# Reading an antibody interface on a DUF7673 protein

The surface covered by this antibody Fv runs from the target's N-terminus across several helices and loops, mixing exposed aromatic rings with polar and charged side chains. The target is a bacterial DUF7673 domain-containing protein.

Target sequence: MRPEEMLDTEKTALERLLKHAQGATDQSRRVADFLLAWWNSSSCGRYDLTTAWGLDDDIMDDVCVVFRLASRAHSYPDTLGYGPQFEAVVREWRPELISE

Starting design: VH: QVQLVESGGGVVRPGRSLRLSCAASGFTLSNYFMNWVRQAPGKGLEWVAYITPPGDYSYYRDSVKGRFTISRDDSKNTLYLQMNSLRTEDTAVYYCAREDLREDDYGPDFLVMDVWGLGTTVTVSS VL: DIVMTQSPLSLSVTPGEPASISCRSSQSSLLDRRFNSADWYLQKPGHSPQLLIYLTSNRFSGVPDRFSGSGSGTEYTLKISRVEAEDVGVYYCMQKGMTYLTFGQGTKLEIK

Co-folded model of the target and the binder:
Amino acid sequence: MRPEEMLDTEKTALERLLKHAQGATDQSRRVADFLLAWWNSSSCGRYDLTTAWGLDDDIMDDVCVVFRLASRAHSYPDTLGYGPQFEAVVREWRPELISE
Amino acid sequence: QVQLVESGGGVVRPGRSLRLSCAASGFTLSNYFMNWVRQAPGKGLEWVAYITPPGDYSYYRDSVKGRFTISRDDSKNTLYLQMNSLRTEDTAVYYCAREDLREDDYGPDFLVMDVWGLGTTVTVSS
Amino acid sequence: DIVMTQSPLSLSVTPGEPASISCRSSQSSLLDRRFNSADWYLQKPGHSPQLLIYLTSNRFSGVPDRFSGSGSGTEYTLKISRVEAEDVGVYYCMQKGMTYLTFGQGTKLEIK
Repeated sequence: MRPEEMLDTEKTALERLLKHAQGATDQSRRVADFLLAWWNSSSCGRYDLTTAWGLDDDIMDDVCVVFRLASRAHSYPDTLGYGPQFEAVVREWRPELISE
Repeated sequence: QVQLVESGGGVVRPGRSLRLSCAASGFTLSNYFMNWVRQAPGKGLEWVAYITPPGDYSYYRDSVKGRFTISRDDSKNTLYLQMNSLRTEDTAVYYCAREDLREDDYGPDFLVMDVWGLGTTVTVSS
Repeated sequence: DIVMTQSPLSLSVTPGEPASISCRSSQSSLLDRRFNSADWYLQKPGHSPQLLIYLTSNRFSGVPDRFSGSGSGTEYTLKISRVEAEDVGVYYCMQKGMTYLTFGQGTKLEIK
């Protein structure tokens, strides 16, 4: 998928989830788990569907939009221009993967 | 015909500024990842900066961060590198390079620097 | 920062003989295979760089099949099965990290 093929609804949902994942709440962690399963499932973990039980309905609606986006993108989020934002989620929620 | 042409290089004193331009033809520049890569005389390639399509996020090597700004003007189909507070170590040939998506049937799509310009020379000396 | 270390830095090869260039990344395998890969570029004398190999082993369009790439983790290799006169130039490996691109220092290939 080329960046210009992303729908505005997909862009908005993804950007809202990325913002939620910057928080420090339990829902922030659950959103990060979802996003990072797309970013790097082998290193950041696979998505456990039961973590969705802890998400508010509006967040879950965005998760569904982004799940469909990830499915049709046939690539990782950095090819869509979101590399820096996903790196920030890695630094927050998977700091052990960042070499010092 | 896909092409990149750099301009705006020259000889300047340390502490001065230059603005490099990279004119794109044969494609819409705003749809692609664009890079600046430099090469000091007798040295290897060194990545400087890139700008993302939609959202215009920018990334810089540490040694130029705060001094250089990558940008683009969609109406002119042109990439820019604004270079402020130039140092002698910034002396190089500056290339712009396009990243394009390579599709794969079984693995993920991947970005590659497929088109390079001819370069423009920047010399920073007293 | 990621450091890409090439070996050898210079190589003199008789035409028709094989050549091998190594590249090692300072980055550990903390990320999946998509970040543990290398691209290879050739800069011929007086020219801009050109892409040869991407994602470790894929030949770019128009690159002859005598060029091959391999590697995993932090170690990558470019091989030329039979060197020809047009192969002269400087070869660079490059790795994309999450937020930066890093070139190796280059390997100059000359004809003996």

All structures and shifts in binding described here come from computation, and none has been checked by experiment. Residues are numbered sequentially along each chain, and antibody residues are marked heavy or light. Each mutant is made from the working design, the best so far, and replaces it only by outperforming it.

## 1. Heavy Y57S and P108F

Heavy Tyr57 packs against and hydrogen-bonds to target Gln85, while heavy Pro108 rests on target Tyr76. What happens with serine and phenylalanine in their places?

Result: Predicted affinity is about the same. Heavy Ser57 loses the hydrogen bond, heavy Phe108 lies against target His74, and heavy Phe110 takes up target Tyr76. Light Arg34 adds packing on target Trp39, so gains may offset losses.

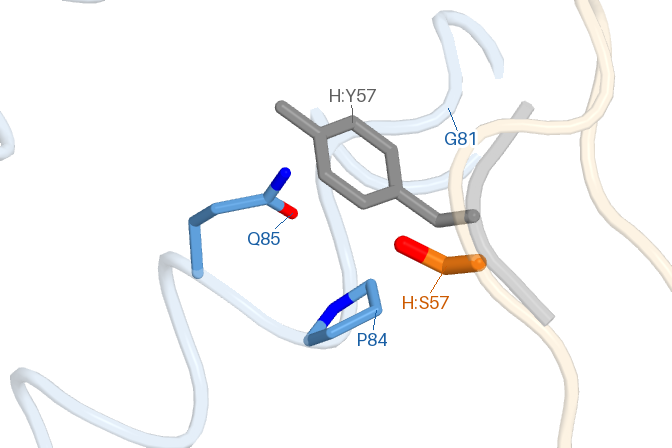
Heavy Y57S beside target Gly81, Pro84 and Gln85, with the old side chain gray, the new one orange and the target blue. These views use one predicted model apiece and draw its polar contacts as dashes; the text goes by what most predictions agree on, which may be fewer bonds.

## 2. Heavy L101E

Heavy Leu101, in CDR-H3, lies against target Met1 and Arg2. How does a glutamate fare beside that arginine?

Result: Predicted affinity decreases sharply, and the complex cannot be modelled reliably. The site probably needs nonpolar packing more than an opposite charge.

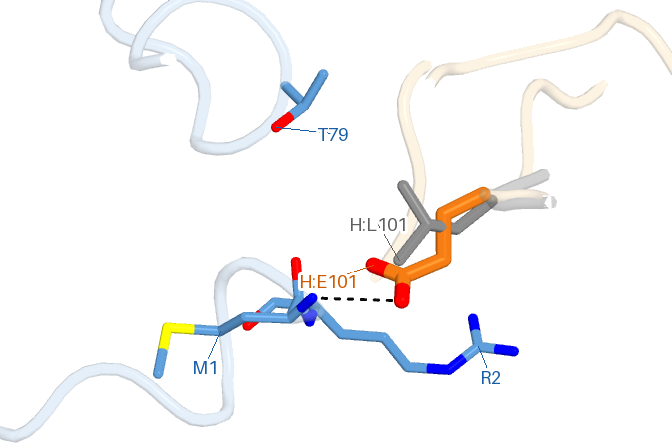
Heavy L101E with target Met1, Arg2 and Thr79.

## 3. Heavy F33I and light D32N

Heavy Phe33 covers target Thr79 and Gly81, while light Asp32 only grazes target Trp39, Asn40, Ser42 and Tyr76. What follows from removing the ring and the charge?

Result: The mutant underperforms in silico, with no dependable binding geometry. Losing a flat ring over glycine is a plausible cause, but the substitutions cannot be separated.

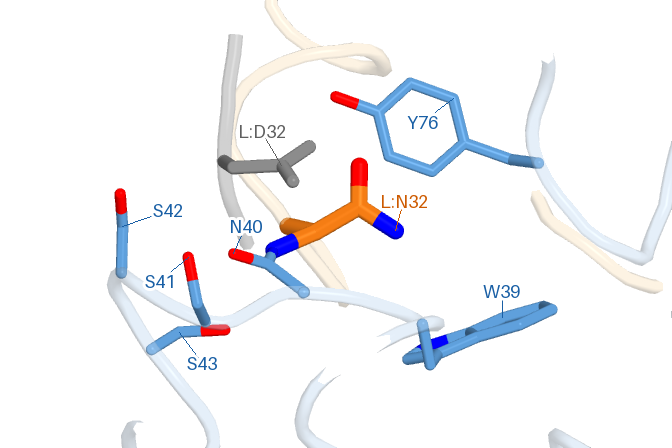
Light D32N near target Trp39 through Ser43 and Tyr76.

## 4. Heavy Y32D and D105Q

Heavy Tyr32 brushes target Arg2, and heavy Asp105 brushes target His74. Does it matter if the first gains a negative charge and the second loses one?

Result: The predicted effect is neutral. Both contacts stay marginal, which suggests that these side chains contribute little.

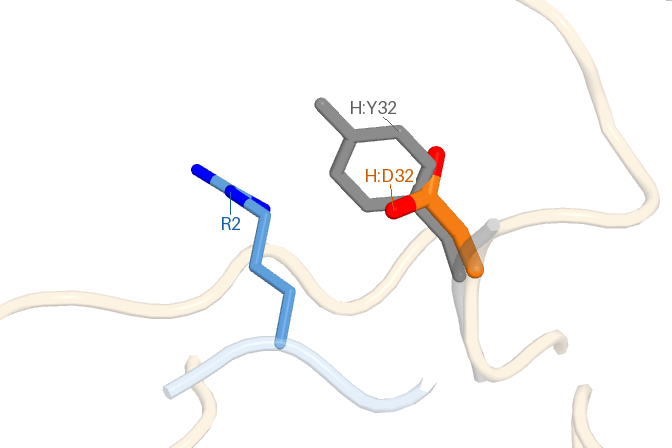
Heavy Y32D beside target Arg2.

## 5. Heavy P108S and light L30W

Heavy Pro108 meets target Tyr76, and light Leu30 makes a backbone hydrogen bond with target Ser43. What do a small serine and a bulky tryptophan do here?

Result: Predicted affinity holds steady. Light Trp30 keeps the bond and reaches target Leu97, while heavy Ser108 leaves target Tyr76 to heavy Phe110. Packing gained at target Trp39 and Val90 may help balance that lost at target Met1.

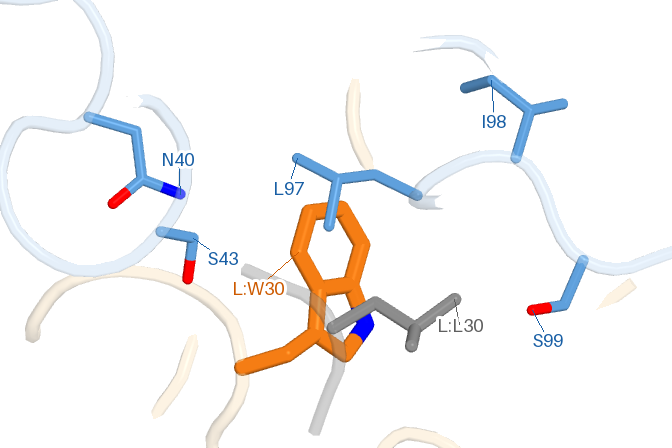
Light L30W with target Asn40, Ser43 and Leu97.

## 6. Heavy L111Y

Heavy Leu111, in CDR-H3, sits against target Thr79. How does the larger tyrosine compare?

Result: This substitution is expected to reduce affinity, and the antibody's placement becomes uncertain. A rigid ring with a hydroxyl may not fit the space that leucine fills.

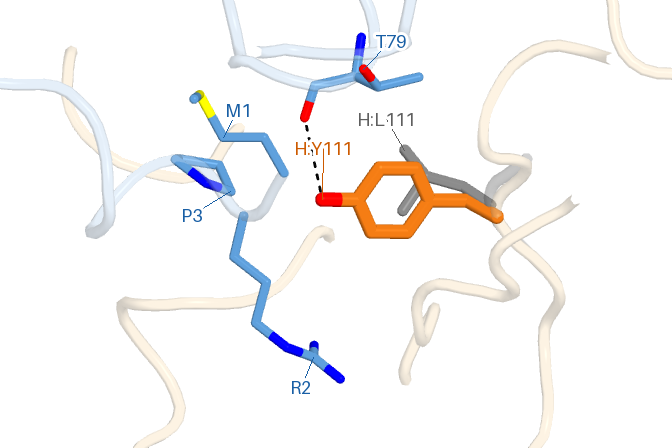
Heavy L111Y among target Met1, Arg2, Pro3 and Thr79.

## 7. Heavy Y59W

Heavy Tyr59, in CDR-H2, just reaches target Pro84 and Glu87. Does a broader ring change anything?

Result: The mutant ties with the working design in silico. Heavy Trp59 only skims target Glu87, so its extra surface apparently goes unused.

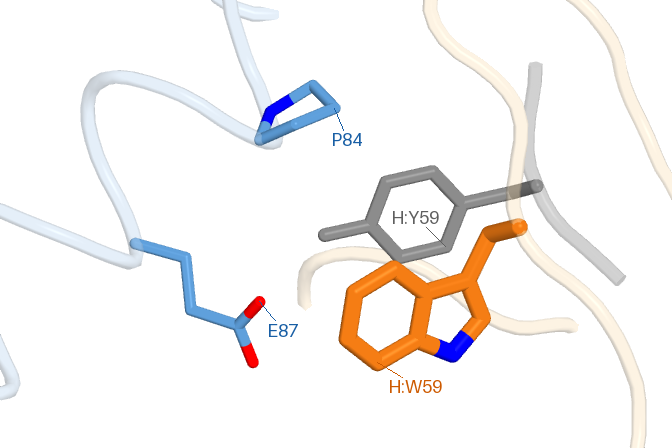
Heavy Y59W near target Pro84 and Glu87.

## 8. Heavy L101Q and light M98D

Heavy Leu101 contacts target Met1 and Arg2, and light Met98 packs against target Trp39 and Glu87. What if both turn polar?

Result: The predicted effect is strongly negative, and no trustworthy complex emerges. Both sites probably lose nonpolar packing, and light Asp98 may repel target Glu87, though each substitution's share is unknown.

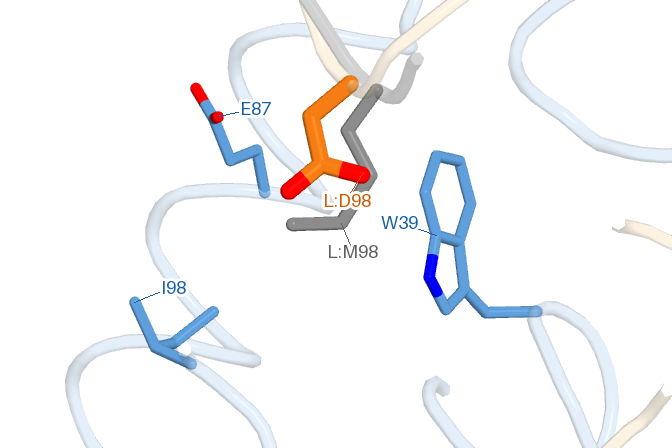
Light M98D, laid onto the working design's pose, with target Trp39, Glu87 and Ile98.

## 9. Heavy P108I and light Y100R

Heavy Pro108 leans on target Tyr76, whereas light Tyr100, in CDR-L3, has no consistent partner. How do isoleucine and arginine perform?

Result: Predicted affinity increases, and this becomes the working design. Heavy Ile108 stays on target Tyr76, joined by heavy Phe110. Heavy Leu101 adds target Thr79, and light Met98 adds target Val90. This packing may outweigh placing light Arg100 near the similarly charged target Arg91, but neither substitution can be credited alone.

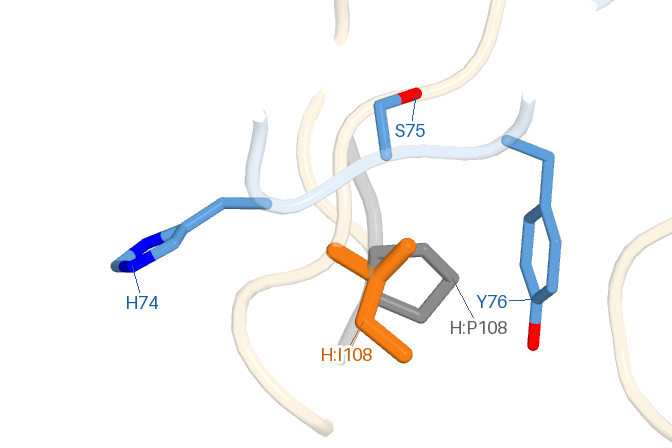
Heavy P108I with target His74, Ser75 and Tyr76.

## 10. Heavy Y59F and light F35L

Heavy Tyr59 now rests on target Pro84, and light Phe35 on target Trp39. What comes of trimming both side chains?

Result: Little changes in predicted affinity. Heavy Phe59 packs against target Pro84 and Glu87, while light Leu35 disengages. Heavy Asn31 and light Met98 also lose packing, so the contacts do not readily explain the tie.

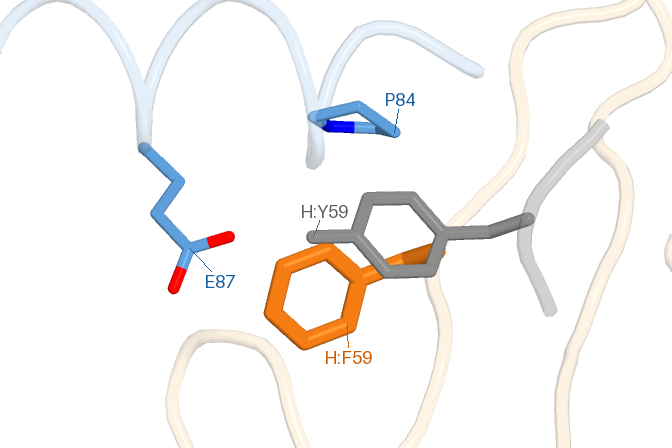
Heavy Y59F beside target Pro84 and Glu87.

## 11. Heavy I108L

Heavy Ile108 packs against target Tyr76. Does the site distinguish it from its isomer, leucine?

Result: The modelled interface deteriorates. Heavy Leu108 settles on target His74 instead, suggesting that isoleucine's branch near the backbone better suits the tyrosine.

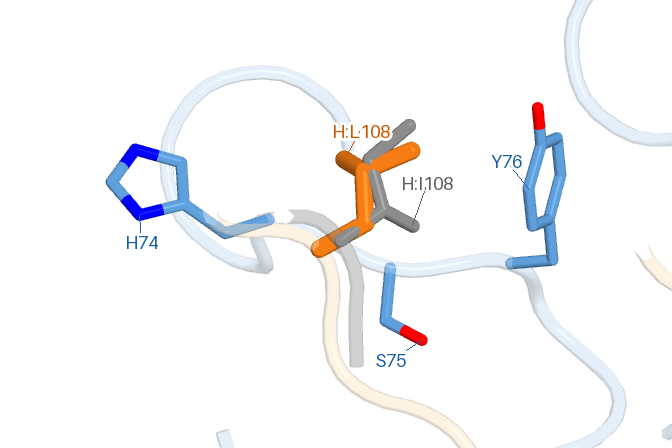
Heavy I108L with target His74, Ser75 and Tyr76.

## 12. Heavy I108D and L111Y

Heavy Ile108 and Leu111 cover target Tyr76 and Thr79, respectively. What happens with aspartate and tyrosine there?

Result: A large decrease in affinity is predicted, with the binding geometry unresolved. Heavy L111Y was unfavorable alone, and a charge against the target's aromatic ring probably adds to the cost.

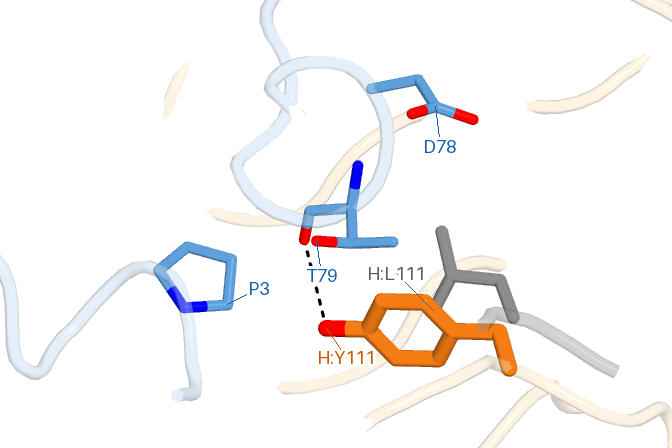
Heavy L111Y near target Pro3, Asp78 and Thr79.

## 13. Heavy Y57W

In the working design, heavy Tyr57 lies on target Pro84. What does tryptophan make of this position?

Result: Affinity is expected to stay level. Heavy Trp57 packs against target Gln85, apparently trading one contact for a comparable one.

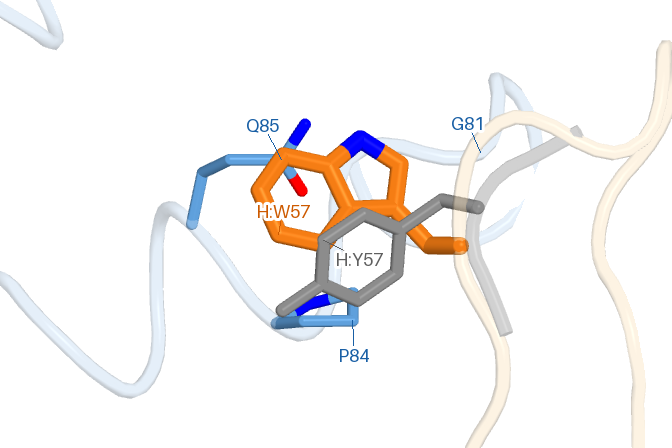
Heavy Y57W with target Gly81, Pro84 and Gln85.

## 14. Light L31F and R33D

In CDR-L1, light Leu31 touches target Ser42 and makes a backbone hydrogen bond with target Asn40, while light Arg33 has no lasting contact. What do a new ring and a charge reversal bring?

Result: The mutant outperforms in silico and becomes the working design. Light Phe31 leaves the target, but light Asp33 hydrogen-bonds to target Asn40, against which light Arg34 now packs. Light Asp32 gains a salt bridge to target Arg46. A more acidic loop may suit this patch, although either substitution could drive the rearrangement.

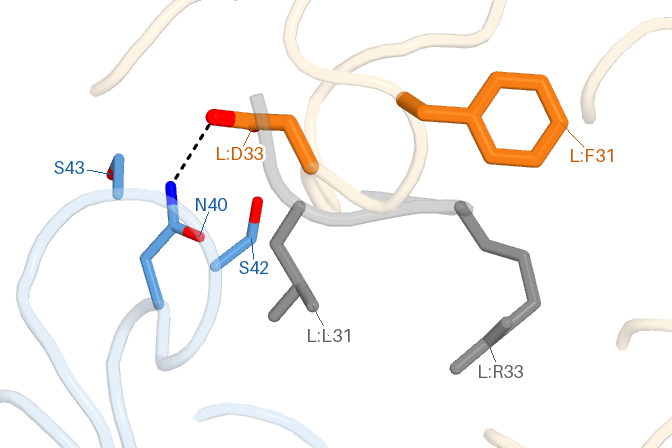
Light L31F and R33D near target Asn40, Ser42 and Ser43, with the old binder laid onto the new pose.

## 15. Heavy I108W and light D33S

Heavy Ile108 contacts target Tyr76, and light Asp33 hydrogen-bonds to target Asn40. How do tryptophan and serine compare?

Result: The modelled interface deteriorates markedly. Heavy Trp108 only grazes target His74 and Tyr76, light Ser33 finds no stable partner, and the salt bridge to target Arg46 disappears. Losses at both sites probably contribute.

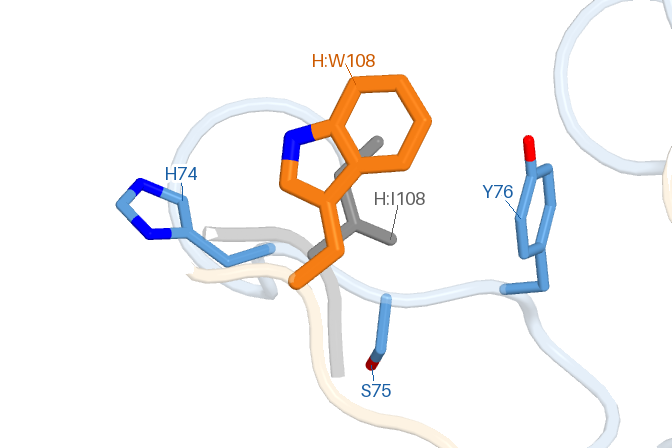
Heavy I108W beside target His74, Ser75 and Tyr76.

## 16. Light G97F

Light Gly97, in CDR-L3, makes no persistent target contact. What happens when it acquires an aromatic side chain?

Result: The predicted effect is positive, and the substitution joins the working design. Light Phe97 merely brushes target Leu97, and light Asp32 loses its salt bridge, so the contacts do not explain the gain. Replacing a flexible glycine might steady the loop.

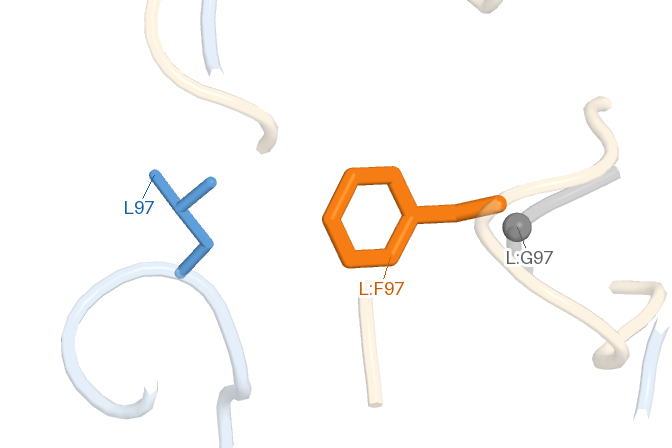
Light G97F near target Leu97.

## 17. Heavy P53S

Heavy Pro53, in CDR-H2, packs against target Pro3. How does a more flexible, polar serine fare?

Result: Predicted affinity decreases. Heavy Ser53 makes only glancing contact with target Pro3, Leu80 and Gly81. Proline probably supplies both nonpolar surface and loop shape.

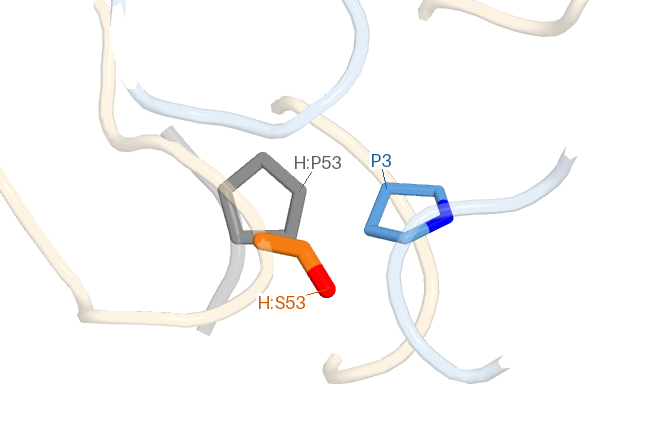
Heavy P53S beside target Pro3.

## The best design

Mutant 16 is the best overall and far outperforms the starting design in silico. It carries heavy P108I and light L31F, R33D, G97F and Y100R, and its interface is modelled with confidence.

Final design: VH: QVQLVESGGGVVRPGRSLRLSCAASGFTLSNYFMNWVRQAPGKGLEWVAYITPPGDYSYYRDSVKGRFTISRDDSKNTLYLQMNSLRTEDTAVYYCAREDLREDDYGIDFLVMDVWGLGTTVTVSS VL: DIVMTQSPLSLSVTPGEPASISCRSSQSSLFDDRFNSADWYLQKPGHSPQLLIYLTSNRFSGVPDRFSGSGSGTEYTLKISRVEAEDVGVYYCMQKFMTRLTFGQGTKLEIK

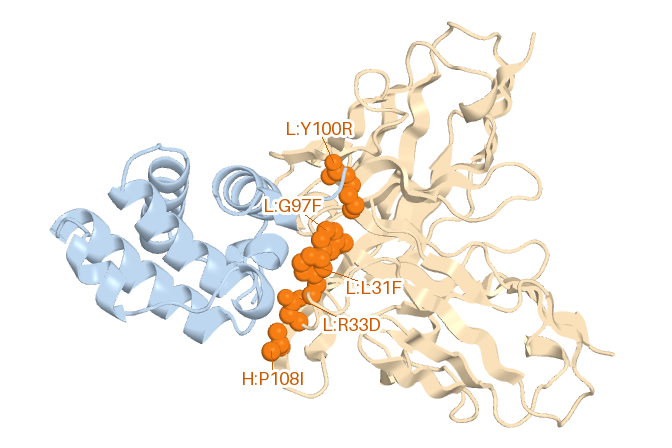
The final complex, with the target pale blue, the binder pale orange and side chains that differ from the start as orange spheres.

## What this target wants

The predictions favor closely fitted nonpolar side chains on the heavy chain: Leu101 against target Met1, Arg2 and Thr79, Ile108 against target Tyr76, Leu111 against target Thr79, and Pro53 against target Pro3. Heavy Phe33, light Met98 and the hydrogen-bonding light Asp33 also appear preferred, though the evidence comes from paired substitutions. Phenylalanine is favored over glycine at light 97 despite little direct contact.

Polar contacts accompany this packing. Heavy Asp100 pairs with target Arg2, heavy Asp109 with target Met1, His74 and Ser75, light Arg34 with target Asp78, and light Thr99 with target Glu87. These residues were never substituted, so their importance is inferred from the modelled structures.

Heavy positions 32, 57, 59 and 105 tolerate the substitutions tried. The predictions argue against putting charge into the nonpolar contacts, a tyrosine at heavy 111 or a serine at heavy 53. They also warn against treating hydrophobic residues as interchangeable, since even leucine falls short of isoleucine at heavy 108.